# Fitting a minibinder to the helices of exodeoxyribonuclease 7

How do you cover a greasy surface that has charges along its edges? On the small subunit of bacterial exodeoxyribonuclease 7, helices present leucine, valine, methionine and aromatic side chains close to several glutamates. A binder has to shelter the nonpolar groups from water while leaving those carboxylates either solvated or paired.

Here we compare a series of variants of a 75-residue minibinder. Every structure is a computer model, and every effect on binding is predicted from those models rather than measured.

The target sequence: MSKRTFESAMKRLEEIVSALEQGNLTLEQSLKMYEEGVELTKFCSSKLEEAESKIKLLSKNRDAFEVKSTDL

The starting binder: PSEPEIIEMPKAANRQHIVWVARLKLAMTSNPDIRRSTIETKDRLLREVDKVRTLEQLAAFDHHLRGSIAAIRNA

Computed backbone of the complex, before any changes:
């Protein structure tokens, strides 16, 4: 099972969208790529929710923190 | 760093996510009503995220964003 991060998911999403926009795919290929794209958007939403929760916890201590997509 | 600086990374990530979700939907539909709604939602969300300046506002926006993104996907 390949490792997935917010950054790698966003990069894959760009590849998927570019391929779909070109219009050189069969219907079957397009539907498979769209389904992968949808799953990646759900993954990205989950990682953003995790980051927001971490920021809320840290703000209670009034510390300045940097949240990076690679930390997700 | 100040609070506005701390939230800029999550805001940038949210902007990228909004754009890619909209582009993914637009690549798969020719229905003009769905396309118009998707573009309108994307533009509104981008304007809203730009107005976020505090962690509390970011949390409220993230909650709203999840619903709006789901609506785009399911349209």
């Amino acid at each position: 099972m390949s490792k997935r991060t917010f950054e790698s998911a966003m990069k894959r999403l760009e590849e998927i969208v570019s391929a779909l926009e070109q219009g050189n795919l069969t219907l079957e290929q397009s539907l498979k790529m769209y389904e992968e794209g949808v799953e990646l958007t759900k993954f990205c939403s989950s990682k953003l929710e995790e980051a927001e929760s971490k920021i809320k916890l840290l703000s209670k201590n009034r510390d300045a923190f940097e949240v990076k997509s690679t930390d997700l | 760093p100040s609070e506005p600086e701390i939230i800029e990374m999550p805001k940038a990530a949210n902007r990228q996510h909004i754009v890619w979700v909209a582009r993914l939907k637009l690549a798969m539909t020719s229905n003009p009503d769905i396309r118009r709604s998707t573009i309108e939602t994307k533009d509104r969300l981008l304007r809203e995220v730009d107005k976020v300046r505090t962690l509390e506002q970011l949390a409220a926006f993230d909650h709203h964003l999840r619903g709006s993104i789901a609506a785009i996907r399911n349209a």

Each step edits the incumbent, meaning the best binder so far, and is judged against it. Edits carry forward only when the variant becomes the new incumbent.

## Step 1: alanine 13 to aspartate

Changing alanine 13 to aspartate is predicted to weaken binding greatly. Ala13, on the binder's first helix, rests against target Phe6, and with aspartate there the binder has no reliable modelled placement. The likely problem is the cost of stripping water from a carboxylate beside a nonpolar ring. The starting design remains the incumbent.

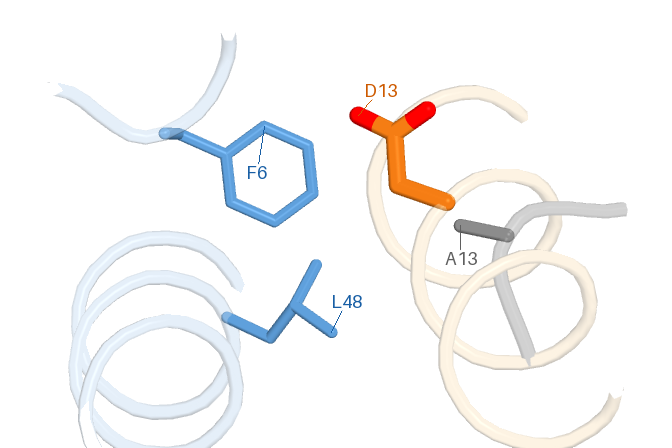
Alanine 13 to aspartate, with the old side chain in gray, the new one in orange, and target Phe6 and Leu48 in blue. Here and below, any dashes link polar atoms that lie close in one sampled model; some don't hold up in repeat predictions, and the text doesn't count them.

## Step 2: histidine 17 to phenylalanine

Changing histidine 17 to phenylalanine strengthens predicted binding to the target. His17, on the first helix, hydrogen-bonds to the backbone of target Thr41 and touches Cys44, Ser45 and Leu48. Phenylalanine gives up that bond but nestles among target Thr41, Cys44 and Leu48 and reaches across to Met10 and Leu13.

Broader nonpolar packing seems to outweigh both the lost bond and a lost contact between binder Met28 and target Ser30. The Phe17 variant becomes the incumbent.

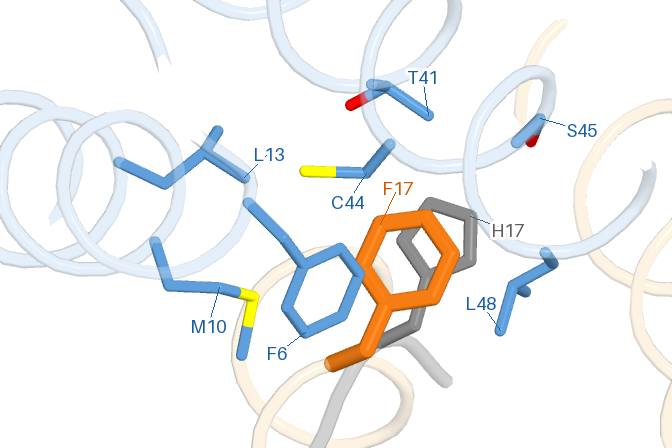
Histidine 17 to phenylalanine among target Met10, Leu13, Thr41, Cys44 and Leu48.

## Step 3: leucine 24 to serine

The leucine 24 to serine variant is expected to bind far less avidly than the incumbent. Farther along the first helix, Leu24 sits among target Val17, Tyr34 and Gly37. Glycine leaves room for a neighbor's side chain, and small, polar serine probably cannot fill it. No convincing complex emerges, so Leu24 stays.

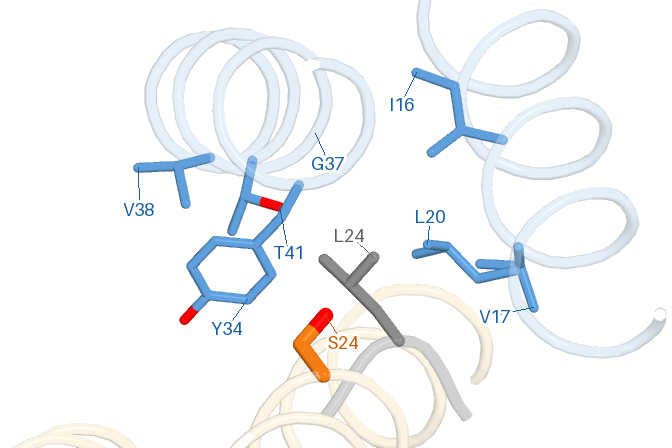
Leucine 24 to serine beside target Val17, Tyr34 and Gly37.

## Step 4: isoleucine 69 to serine

By prediction, the isoleucine 69 to serine variant may well bind much less tightly than the incumbent. Ile69, on the third helix, only grazes target Thr41 and Ser45. Serine makes no lasting target contact, and binder Phe17 loses touch with target Met10.

Such light contacts hardly explain so large a penalty. Isoleucine may help brace the binder's own helices, and it is retained.

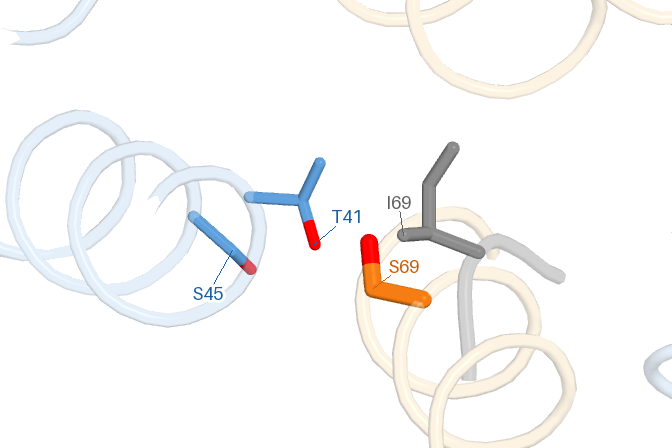
Isoleucine 69 to serine near target Thr41 and Ser45.

## Step 5: tryptophan 20 to threonine

Changing tryptophan 20 to threonine makes for a much stronger predicted binder. On the first helix, Trp20 lies against target Met10 and Glu14. Threonine keeps both contacts and adds target Leu13, while binder Gln16 gains a hydrogen bond to target Glu14.

Plausibly, removing the bulky indole lets the helix settle more snugly. Thr20 joins Phe17 in the new incumbent.

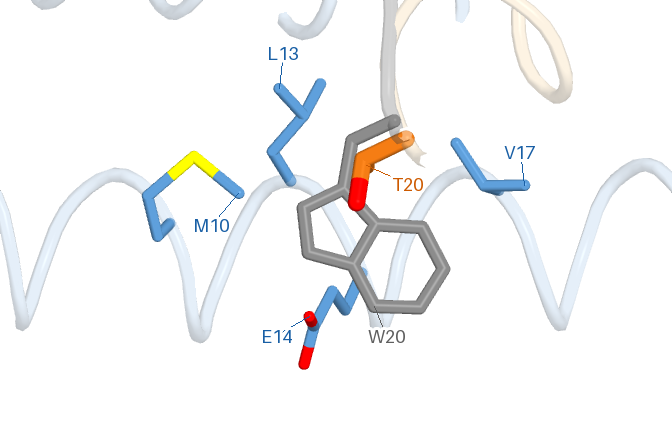
Tryptophan 20 to threonine against target Met10, Leu13, Glu14 and Val17.

## Step 6: aspartate 62 to isoleucine

With aspartate 62 changed to isoleucine, the binder holds the target with about the same computed strength. Asp62, on the third helix, just brushes target Leu48 and Ala51. Isoleucine leans on target Leu48 and Glu52, and binder His63 gains a hydrogen bond to that glutamate. The added contacts bring no clear benefit, so the edit is set aside.

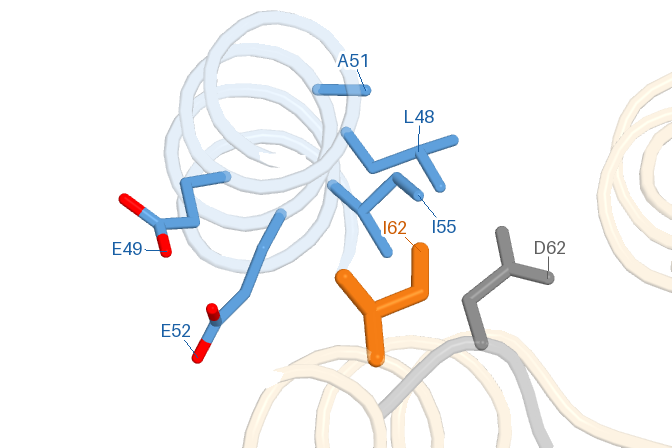
Aspartate 62 to isoleucine near target Leu48, Ala51 and Glu52.

## Step 7: glutamine 16 to valine

Changing glutamine 16 to valine sharply weakens predicted binding. Gln16, on the first helix, lies along target Met10 and Glu14 and hydrogen-bonds to the latter. The valine variant cannot be placed on the target with confidence. Valine is short, lacks a side-chain hydrogen-bond donor and is less comfortable in a helix, any of which could contribute. The incumbent stands.

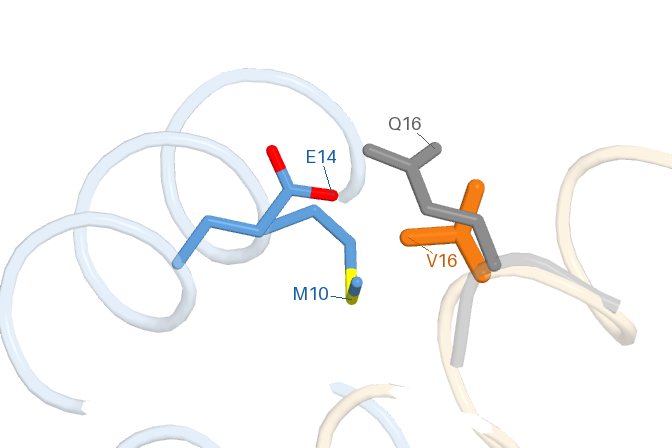
Glutamine 16 to valine, overlaid on the incumbent's pose beside target Met10 and Glu14.

## Step 8: glutamine 16 to arginine

Changing glutamine 16 to arginine leaves modelled binding to the target essentially unchanged. Arginine preserves the packing against target Met10 and Glu14 and replaces the hydrogen bond with salt bridges to target Glu7 and Glu14. Charged groups must shed some water to pair up, which may cancel the gain. The incumbent keeps Gln16.

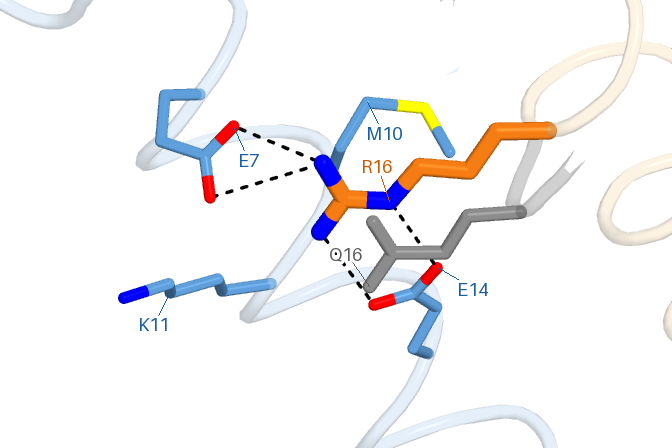
Glutamine 16 to arginine with target Glu7, Met10, Lys11 and Glu14.

## Step 9: phenylalanine 17 to tryptophan

The phenylalanine 17 to tryptophan variant is predicted to bind far less avidly than the incumbent. Both rings touch target Met10, Thr41, Cys44 and Leu48. Tryptophan loses target Phe6, picks up Ser45 and hydrogen-bonds to the Thr41 backbone, while binder Asp62 comes up against target Glu52.

The larger ring may shift the fit, and bringing like charges together could add to the cost. Phe17 stays.

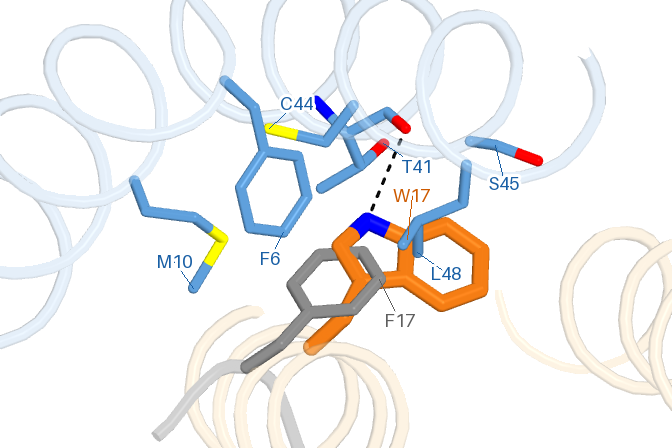
Phenylalanine 17 to tryptophan among target Phe6, Met10, Thr41, Ser45 and Leu48.

## Step 10: arginine 23 to tyrosine

Taken alone, arginine 23 to tyrosine is expected to leave the binder much less tightly bound. Arg23, on the first helix, rests on target Val17 and forms a salt bridge with target Glu21. Tyrosine offers neither the charge nor the flexibility, which may be why the variant finds no dependable bound position. Arg23 is retained.

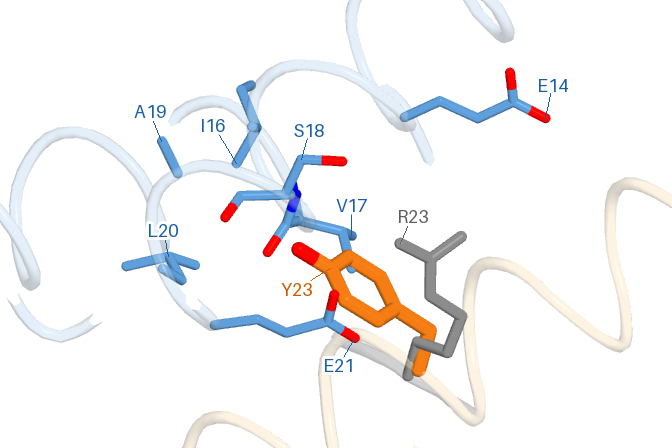
Arginine 23 to tyrosine, overlaid on the incumbent's pose near target Val17 and Glu21.

## Step 11: leucine 24 to lysine

Changing leucine 24 to lysine yields a far weaker predicted binder. Leucine's fit against target Val17, Tyr34 and Gly37 gives way to an uncertain complex. Lysine has the length that serine lacks, but it brings a charge into nonpolar surroundings. Both results suggest that this spot needs uncharged, greasy bulk, and leucine stays.

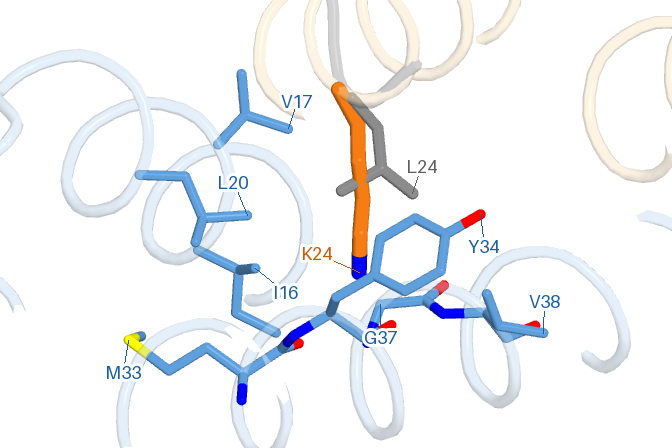
Leucine 24 to lysine, overlaid on the incumbent's pose among target Val17, Tyr34 and Gly37.

## Step 12: edits at positions 23, 55 and 62

Bearing arginine 23 to proline, leucine 55 to tyrosine and aspartate 62 to leucine, the binder is predicted to bind much less strongly. In the incumbent, Arg23 pairs with target Glu21, third-helix Leu55 meets target Ile55, and Asp62 skims target Leu48 and Ala51.

The variant has no trustworthy docked arrangement. Proline is a natural suspect, since it removes the charge and disrupts helices, but the edits cannot be judged separately. None carries forward.

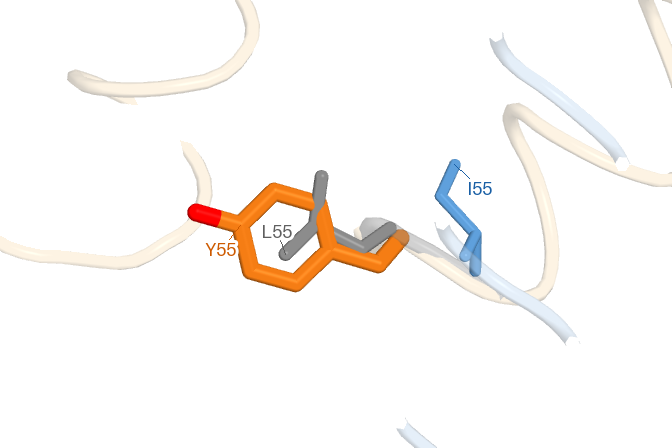
Leucine 55 to tyrosine, overlaid on the incumbent's pose beside target Ile55.

## Step 13: edits at positions 23, 62 and 66

Combining arginine 23 to glutamine, aspartate 62 to valine and arginine 66 to phenylalanine greatly weakens computed binding. Gln23 still touches target Val17 but has no salt bridge to Glu21, and Val62 only grazes target Glu49 and Glu52. On the third helix, Phe66 keeps arginine's contacts with target Ser45 and Glu49 but loses Leu48 and the salt bridge to Glu52. Binder Thr20 also parts from target Glu14.

Removing positive charges from an acidic neighborhood is a plausible cause, though no single edit can be blamed. The incumbent holds.

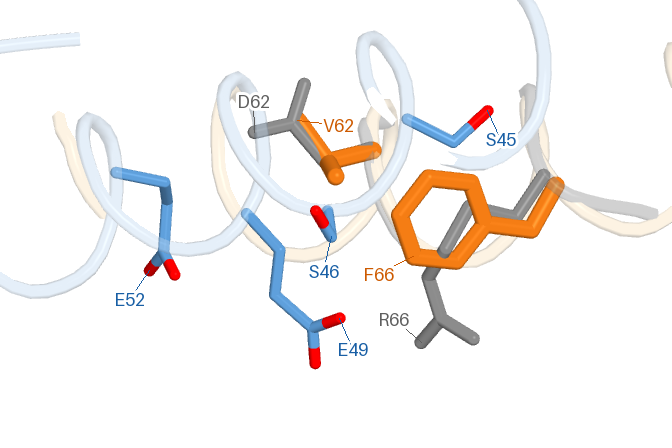
Arginine 66 to phenylalanine and aspartate 62 to valine near target Ser45, Glu49 and Glu52, with the incumbent overlaid on the variant's pose.

## Step 14: methionine 28 to tyrosine

Changing methionine 28 to tyrosine is predicted to weaken binding to the target severely. Met28, on the first helix, tucks against target Leu20 and Tyr34, whereas the tyrosine variant has no well-defined binding position. A flexible thioether can probably adapt to a space that a rigid, hydroxyl-tipped ring cannot. Met28 stays.

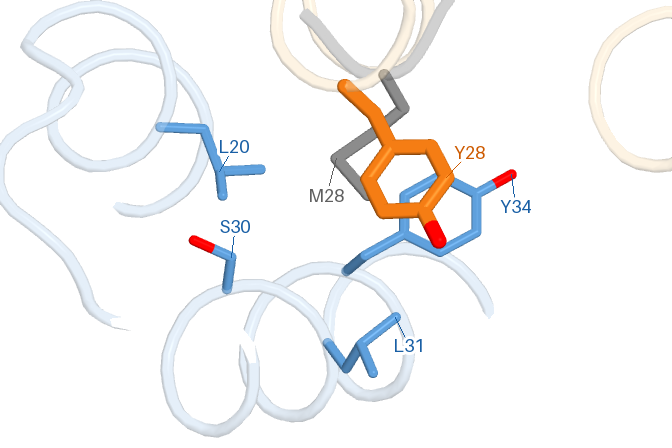
Methionine 28 to tyrosine beside target Leu20, Ser30, Leu31 and Tyr34.

## Step 15: phenylalanine 17 to glutamine

The phenylalanine 17 to glutamine variant is expected to bind far less avidly than the incumbent. Glutamine hydrogen-bonds to target Ser45 and the Thr41 backbone, but the ring's packing against target Phe6, Met10, Thr41, Cys44 and Leu48 disappears. Target Glu14 trades its contacts with binder Gln16 (the hydrogen bond) and Thr20 for a salt bridge with binder Arg23, and binder Asp62 meets target Glu52.

Polar bonds appear to be poor compensation for a buried ring here, and Phe17 is kept.

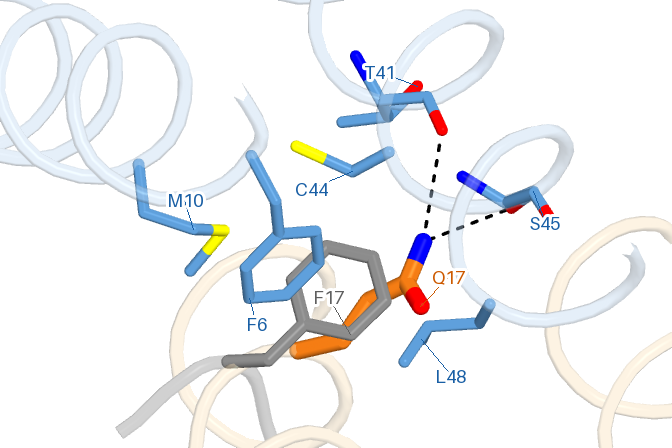
Phenylalanine 17 to glutamine among target Phe6, Met10, Thr41, Ser45 and Leu48.

## Step 16: edits at positions 13, 23 and 24

Taken together, alanine 13 to valine, arginine 23 to tyrosine and leucine 24 to serine give much looser predicted binding. The original residues meet target Phe6, Val17, Glu21, Tyr34 and Gly37, and no credible complex survives their replacement. Tyr23 and Ser24 are each very costly alone, so the result says little about Val13. The incumbent is unchanged.

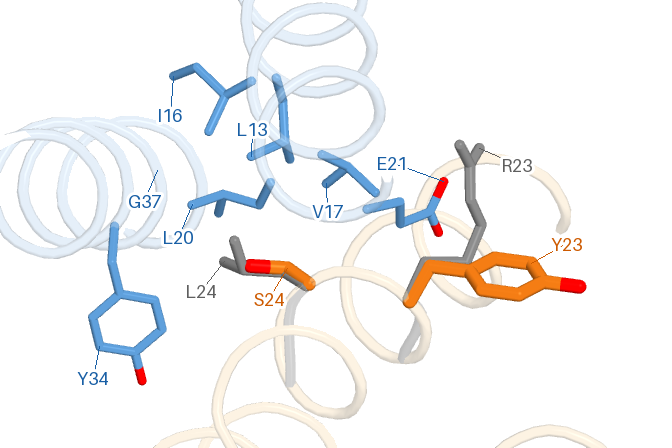
Leucine 24 to serine and arginine 23 to tyrosine, overlaid on the incumbent's pose near target Val17, Glu21 and Tyr34.

## Step 17: edits at positions 10, 16 and 73

Changing proline 10 to tyrosine, glutamine 16 to arginine and arginine 73 to isoleucine produces a stronger predicted binder. On the first helix, Pro10 has no consistent partner, while Tyr10 lies against target Glu52 and Ile55. Arg16 keeps target Met10 and swaps a hydrogen bond for salt bridges to Glu7 and Glu14. On the third helix, Ile73 keeps target Val38 and exchanges Lys42 for Thr41, removing a positive charge from beside that lysine. Binder Met28 and Asp62 also gain contacts with target Ser30 and Glu52, respectively.

Arg16 alone makes little difference in step 8, so the gain presumably involves one or both of the other edits, perhaps in concert with it. All three carry forward.

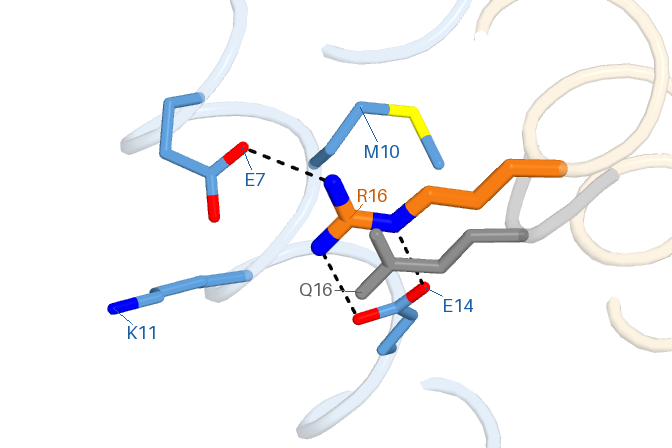
Glutamine 16 to arginine beside target Glu7, Met10, Lys11 and Glu14.

## What this target wants from a binder

The best design overall comes from step 17 and carries Tyr10, Arg16, Phe17, Thr20 and Ile73. Its interface is modelled with confidence, and its predicted binding is far stronger than that of the start.

The final binder: PSEPEIIEMYKAANRRFIVTVARLKLAMTSNPDIRRSTIETKDRLLREVDKVRTLEQLAAFDHHLRGSIAAIINA

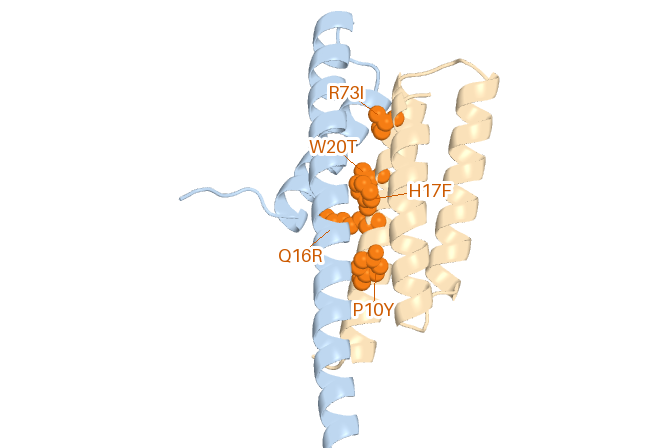
The final complex, with the target in pale blue, the binder in pale orange, and side chains that differ from the start as orange spheres.

The predictions favor a first helix with a closely fitted, largely nonpolar face. Phenylalanine suits binder position 17 better than histidine, tryptophan or glutamine, even though each of those hydrogen-bonds to the target. Around it, the preference is for small Ala13, compact Thr20, aliphatic Leu24 and flexible Met28.

Toward the target's glutamates, the predictions favor long polar or positive side chains: glutamine or arginine at binder position 16, and arginine at 23. Binder Arg66, Tyr10 and Ile73 have support only from combined edits. Ile69 is worth keeping despite its slight contact, whereas extra packing at position 62 earns no clear reward.

The predictions argue against a carboxylate at binder position 13, valine at 16, polar or charged groups at 24, serine at 69, tryptophan at 17 or 20, and tyrosine at 23 or 28. On this target, they favor getting the size and shape of the nonpolar core to fit before adding polar bonds.